Client: The target is the RlpA-like protein double-psi beta-barrel domain-containing protein from Hapsidospora chrysogenum: MKVTFFAQILALASLALGAPHPSDPETTAAKGRATWFHPALGACGWNHGDGDMITAVSHIRFDAFRPCGRNIRVKGPAGEAVVTVVDRCTGCARDDLDLSPVAFKKTVGDLGKGHDQVSWGWA

The starting binder is an antibody Fv: VH: QVQLVQSGAEVKKPGASVKVSCKASGYIFLFSGMNWVRQAPGQGLEWIGWINLFNGKTKYNEKFKGRVTMTRDTSISTAYMELSRLRSDDTAVYYCATAVYLDGGLEFYWGQGTLVTVSS VL: DIQMTQSPSSLSASVGDRVTITCKASQNIYKALAWFQQKPGKAPKALIYSASTLQSGVPSRFSGSGSGTDFTLTISSLQPEDFATYYCQQLKYIPFTFGQGTKLEIK

The predicted pose of the binder on its target:
Amino acid sequence: MKVTFFAQILALASLALGAPHPSDPETTAAKGRATWFHPALGACGWNHGDGDMITAVSHIRFDAFRPCGRNIRVKGPAGEAVVTVVDRCTGCARDDLDLSPVAFKKTVGDLGKGHDQVSWGWA
Amino acid sequence: QVQLVQSGAEVKKPGASVKVSCKASGYIFLFSGMNWVRQAPGQGLEWIGWINLFNGKTKYNEKFKGRVTMTRDTSISTAYMELSRLRSDDTAVYYCATAVYLDGGLEFYWGQGTLVTVSS
Amino acid sequence: DIQMTQSPSSLSASVGDRVTITCKASQNIYKALAWFQQKPGKAPKALIYSASTLQSGVPSRFSGSGSGTDFTLTISSLQPEDFATYYCQQLKYIPFTFGQGTKLEIK
Repeated sequence: MKVTFFAQILALASLALGAPHPSDPETTAAKGRATWFHPALGACGWNHGDGDMITAVSHIRFDAFRPCGRNIRVKGPAGEAVVTVVDRCTGCARDDLDLSPVAFKKTVGDLGKGHDQVSWGWA
Repeated sequence: QVQLVQSGAEVKKPGASVKVSCKASGYIFLFSGMNWVRQAPGQGLEWIGWINLFNGKTKYNEKFKGRVTMTRDTSISTAYMELSRLRSDDTAVYYCATAVYLDGGLEFYWGQGTLVTVSS
Repeated sequence: DIQMTQSPSSLSASVGDRVTITCKASQNIYKALAWFQQKPGKAPKALIYSASTLQSGVPSRFSGSGSGTDFTLTISSLQPEDFATYYCQQLKYIPFTFGQGTKLEIK
């Protein structure tokens, strides 16, 4: 019998005892809907504001991987930006992003658009 | 269960410094921020600042600018607040407080408080 | 700085009463508001965050509402253990200021 059973237990114990969650698999080009919001206290336990280059990710990705502090590169119709994951979006589909106002303007454009399609990957 | 345990009460003279510690347990220390809040005797709550426990970035209430330093030691899950050039009106209970994502939502936790008395 | 104004500053009420405490922000803080309860000699305890989200383990008689500048904490049926001072705090703009507090006394 290999030590695989002990390794799985140790990995689960590490996750349960405060070790960082496994990173999401490398994503070279996720596509999703980008929206925007007014940041404050996020699910990563940090405070951010409208002028910070940050995003929330879907509850699906957040709950599986806890990607707090990870950077992503977002490409949209107005340009691209690097943003940091700081929050959890309950209303998002798996690959959707909820961007700070400054990050939305840089990638999608005018806040009045409300949403548009973007592509993104881990930076 | 999440706990924040603070260092014990301190008595200081005006002009001295105080460093209060806050040891965290029961959650992922890096995935939180540590707020520091004080309460003078018989008074309300006053926010001093916070530190991002992941990257060490700080934000301070301008009232305390130049007198406060917040740090953390991730190896022992401990946050610190140092207040220098103490005055009598710095006499207060000092709290650490954090928000942690647990059970599908944020949960707030406070330390027990540290009384700092500044008297000549 | 954003000023947080609580009303009333104190009140007396009887067990079973519906109690309402308000908090006004001097500027739009969206939903970035938390409510705390503090009993004498104890650290504050969070009740509500994001204006209306109840923290786990908080009795369902507590509720929060509001957005923008006007916020309300409601206790639907006051219990003896609800004697305390209540604080709101805005969490949108540094410094994260507290209201002055509302002391709730049980008749």

Where is the site?

Consultant: Mostly on the target's loops, from His38 to Asp50, with Phe62, Arg66, Cys68, Gly69 and Arg88 contributing. Binder residues carry H: or L: for heavy or light chain, each numbered sequentially; target residues have no prefix. Every structure and binding effect here is computed, not measured.

Client: Would you expect arginine in place of H:Phe54, serine in place of H:Asn55 and arginine in place of L:Tyr30 to destabilise the complex?

Consultant: Yes, it is likely severely destabilised, and no reliable pose emerges. H:Phe54 lies against Trp46 and Gly69, and L:Tyr30 against His38, while H:Asn55 has no consistent partner. Trading two rings for charges may be costly, but the changes cannot be judged separately.

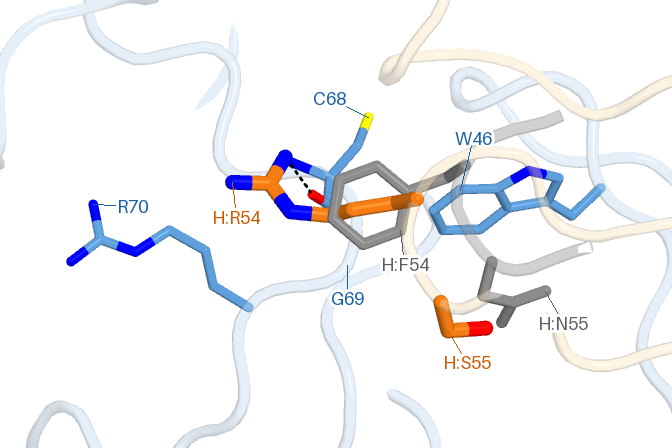
Arginine at H:54 and serine at H:55 near Trp46 and Gly69, with old side chains gray, new ones orange and target residues blue. Dashes in these pictures mark polar contacts in a single prediction; the text counts only contacts that most of the models share.

Client: Any binding penalty from phenylalanine in place of H:Tyr101?

Consultant: None; the prediction is a bonus, making this the baseline, our best design so far. This CDR-H3 ring still packs against Ala43, Phe62, Arg66 and Arg88. The hydrogen bond to Arg88 goes, and a backbone one to Arg66 appears. Perhaps the hydroxyl does not repay the cost of leaving water.

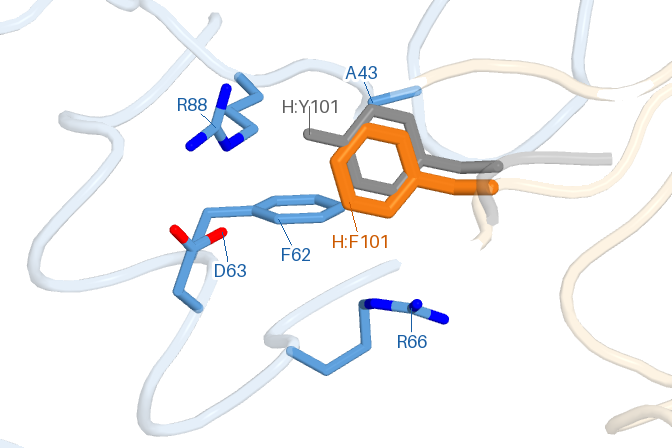
Phenylalanine at H:101 with Ala43, Phe62, Arg66 and Arg88.

Client: Which direction does binding move with tryptophan in place of both H:Phe31 and H:Phe108, plus leucine in place of H:Ser32?

Consultant: Sharply downward, as modelled. H:31 shifts from Cys68 to Arg66, which also gains a hydrogen bond from H:Tyr27. H:32 keeps its backbone bond to Trp46, and H:108 stays on Leu41. Three larger side chains may crowd the interface.

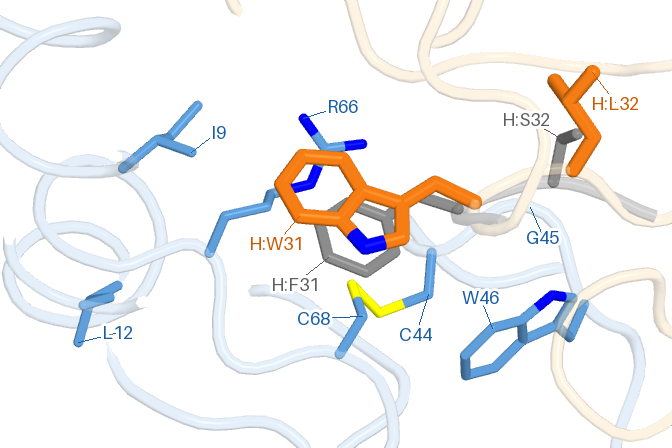
Tryptophan at H:31 and leucine at H:32 near Trp46, Arg66 and Cys68.

Client: Does isoleucine in place of H:Leu106 give better affinity than the baseline has?

Consultant: No, poorer predicted affinity. Leucine reaches Leu41 and Ala43; isoleucine reaches only Leu41. Branching closer to the backbone probably fits this nonpolar patch less well.

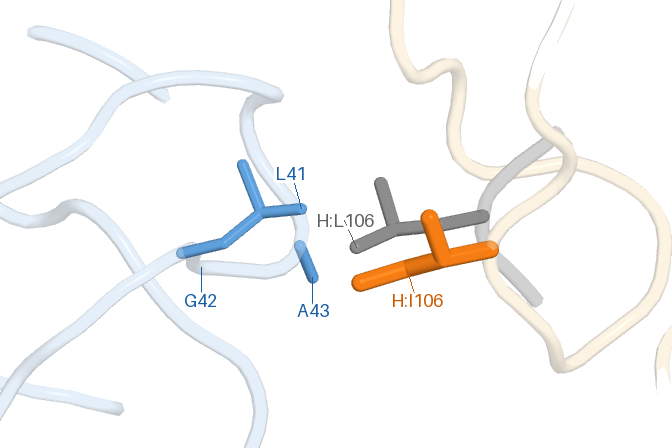
Isoleucine at H:106 beside Leu41 and Ala43.

Client: Describe the effect of tyrosine in place of H:Leu30, methionine in place of H:Asn52 and isoleucine in place of H:Leu106.

Consultant: Predicted affinity falls steeply, leaving no trustworthy pose. In the baseline, H:Leu30 grazes Trp46 and H:Asn52 rests against it. The isoleucine is unfavorable alone, and extra bulk around Trp46 may compound that.

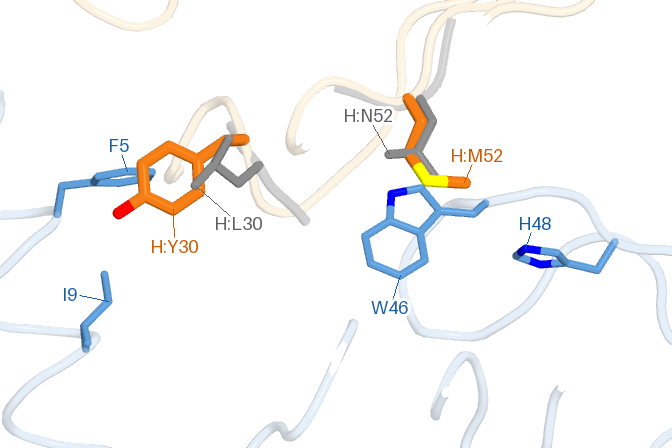
Tyrosine at H:30 and methionine at H:52 near Trp46, overlaid on the baseline pose.

Client: Would you expect glutamate in place of H:Leu30 to destabilise the complex?

Consultant: No, stability likely stays about the same, so leucine remains. Both only brush Trp46, which suggests this CDR-H1 position is exposed enough to tolerate a charge.

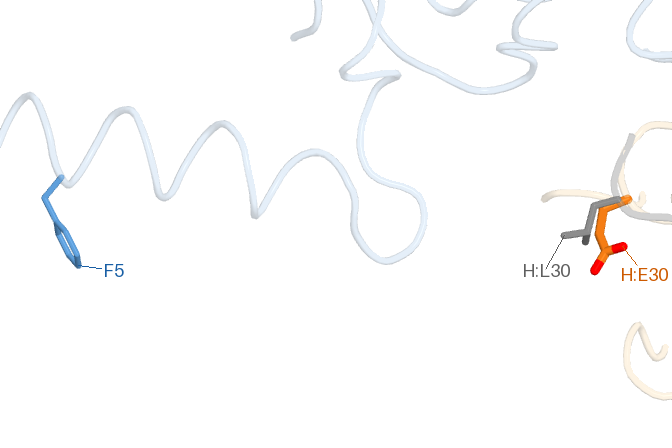
Glutamate at H:30 with the target's Phe5.

Client: Any binding penalty from threonine in place of H:Phe54?

Consultant: Yes, a predicted penalty. The CDR-H2 ring covers Trp46 and Gly69, whereas threonine hardly reaches Trp46, and H:Phe31 loses Cys68 too. This surface seems to need a broad hydrophobic partner.

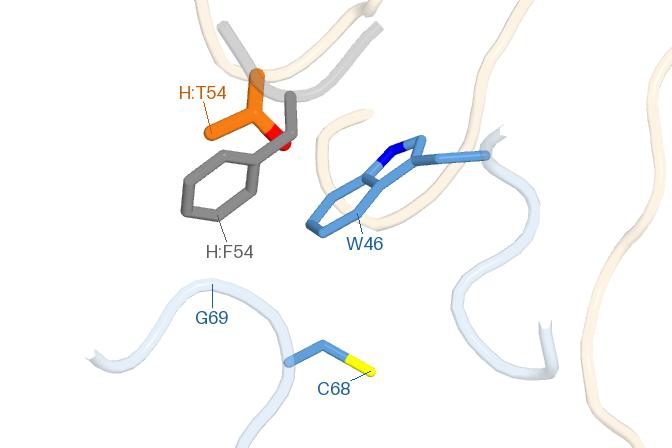
Threonine at H:54 with Trp46, Cys68 and Gly69.

Client: Which way does binding move with arginine in place of L:Lys92?

Consultant: Downward, in the prediction. Both residues form a salt bridge with Asp50 and a hydrogen bond to the Pro39 backbone, and H:Asn52 even gains a hydrogen bond to Trp46. The contacts don't explain the drop.

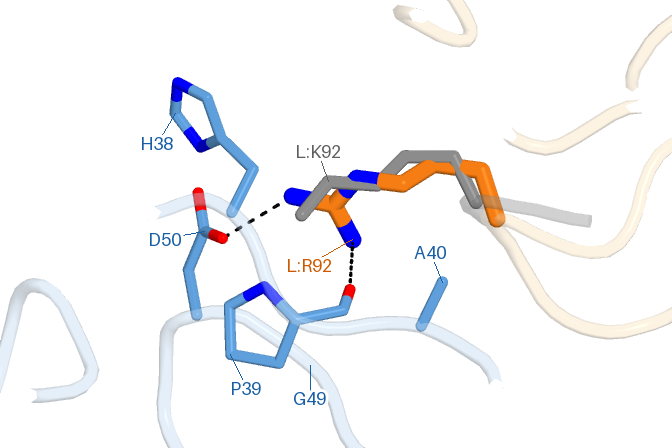
Arginine at L:92 with Pro39 and Asp50.

Client: Do tyrosine in place of H:Gly104, phenylalanine in place of L:Ile94 and leucine in place of L:Phe96 improve on the baseline's affinity?

Consultant: Yes, computed affinity is better, and all three are carried forward. L:94, previously without a steady contact, now packs against Asn47, as does H:Trp50, while L:96 recedes from it. H:104 still skims Arg88 and now Asp63 too; H:Leu106 loses Ala43. Repacking around Asn47 may help, though no single change can take the credit.

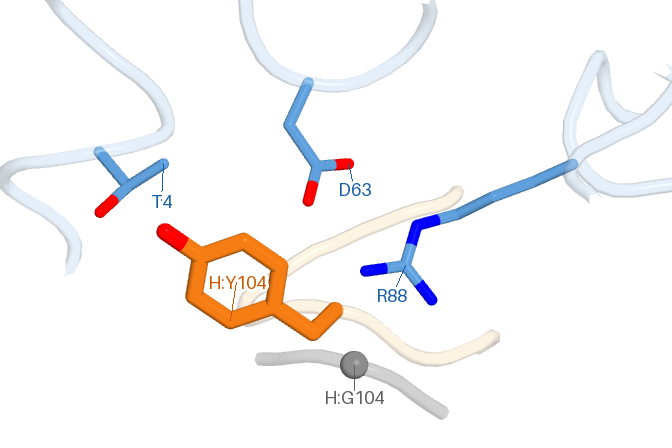
Tyrosine at H:104 near Asp63 and Arg88.

Client: What happens to affinity with phenylalanine in place of L:Tyr30?

Consultant: Predicted affinity holds steady, and tyrosine stays. Either ring lies against His38, so the hydroxyl appears dispensable.

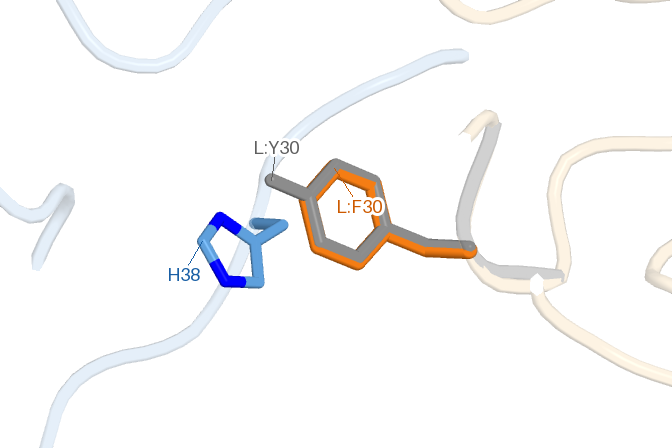
Phenylalanine at L:30 beside His38, with the baseline binder overlaid on the new pose.

Client: Would tryptophan in place of H:Phe31, tyrosine in place of H:Leu102 and methionine in place of L:Lys92 destabilise the complex?

Consultant: Yes, likely by a wide margin, with no dependable pose. H:Phe31 sits against Trp46 and Cys68 in the baseline, while H:Leu102 makes no lasting contact. Methionine cannot supply lysine's bonds to Asp50 and Pro39. That loss and the larger ring at H:31 are both plausible causes.

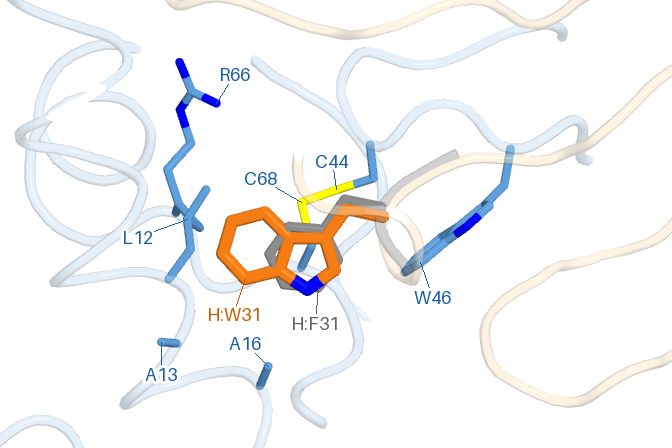
Tryptophan at H:31 near Trp46 and Cys68, overlaid on the baseline pose.

Client: Any binding penalty from leucine in place of H:Trp50?

Consultant: None; it's a predicted bonus, and the baseline adopts it. Leucine keeps the Asn47 contact but gives up Trp46, and the L:Leu91 backbone loses its hydrogen bond to Asn47. Those losses don't account for a gain; a smaller side chain might ease crowding.

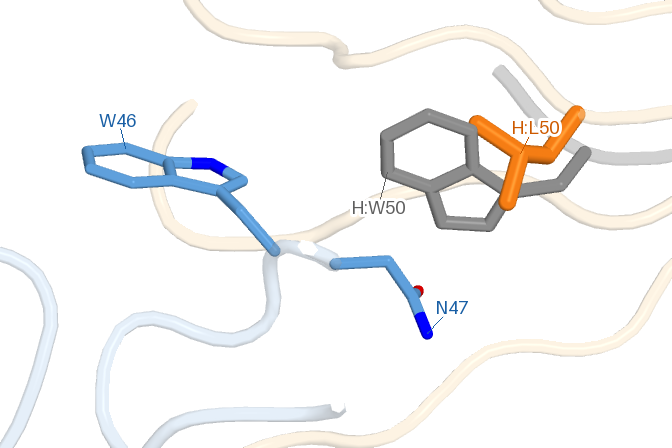
Leucine at H:50 with Trp46 and Asn47.

Client: Which direction does binding move with lysine in place of H:Tyr104?

Consultant: It stays roughly flat in the model, so tyrosine is retained. The ring now leans on Asp63, whereas lysine finds no stable partner despite its complementary charge. That contact probably contributes little.

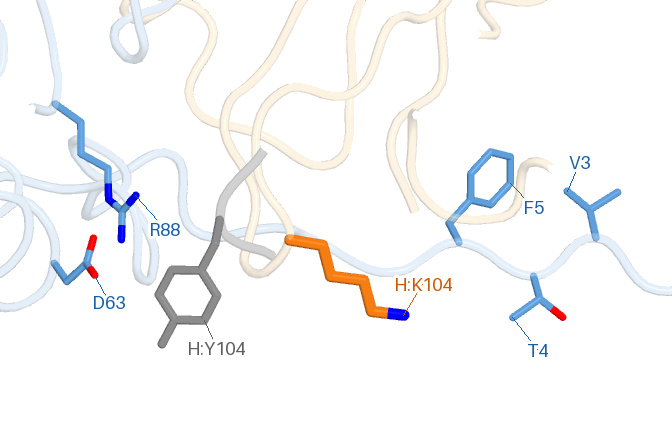
Lysine at H:104 near Asp63 and Arg88.

Client: Does phenylalanine in place of L:Lys92 give better affinity than the baseline has?

Consultant: No, far poorer predicted affinity. The ring settles against His38, which gains a hydrogen bond from L:Tyr30, but the Asp50 salt bridge and Pro39 hydrogen bond vanish. Packing apparently cannot replace those polar links.

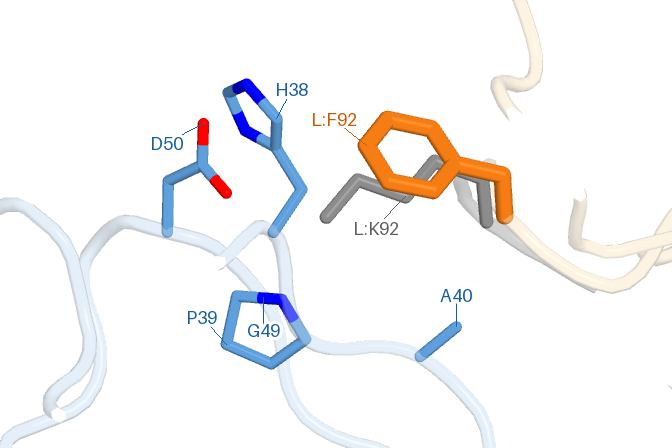
Phenylalanine at L:92 with His38, Pro39 and Asp50.

Client: Which design comes out best overall?

Consultant: The one combining H:Leu50, H:Phe101, H:Tyr104, L:Phe94 and L:Leu96. It has a confidently modelled interface and is predicted to bind far better than the start: VH: QVQLVQSGAEVKKPGASVKVSCKASGYIFLFSGMNWVRQAPGQGLEWIGLINLFNGKTKYNEKFKGRVTMTRDTSISTAYMELSRLRSDDTAVYYCATAVFLDYGLEFYWGQGTLVTVSS VL: DIQMTQSPSSLSASVGDRVTITCKASQNIYKALAWFQQKPGKAPKALIYSASTLQSGVPSRFSGSGSGTDFTLTISSLQPEDFATYYCQQLKYFPLTFGQGTKLEIK

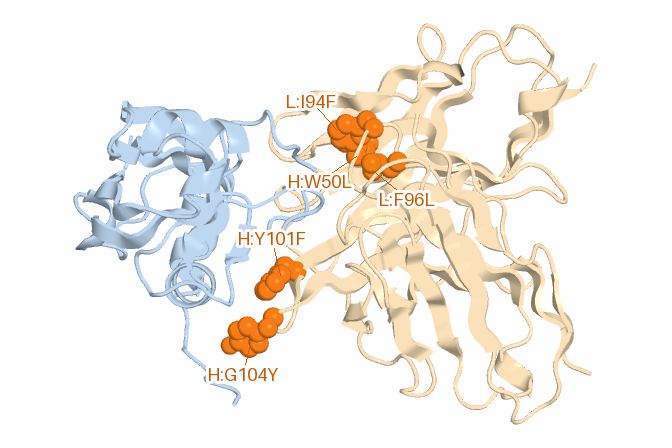
The final complex, target pale blue and binder pale orange, with side chains that differ from the start as orange spheres.

Client: What does this target want from a binder?

Consultant: The predictions favor fitted hydrophobic packing with one specific charge pair. Phenylalanines at H:31 and H:54 flank Trp46, while backbone hydrogen bonds from CDR-H1 hold Gly45 and Trp46. H:Phe101 suits the Ala43, Phe62, Arg66 and Arg88 patch. H:Ala99, H:Leu106 and H:Phe108 surround Leu41; H:Leu50 and L:Phe94 meet Asn47. His38 accepts tyrosine or phenylalanine at L:30, and Asp50 and Pro39 prefer lysine at L:92, even over arginine. H:30 and H:104 each tolerate the charge tried there.

The predictions argue against a small polar residue at H:54, isoleucine at H:106 and replacing L:Lys92. Tryptophan at H:31 is also suspect, though it appears only alongside other changes.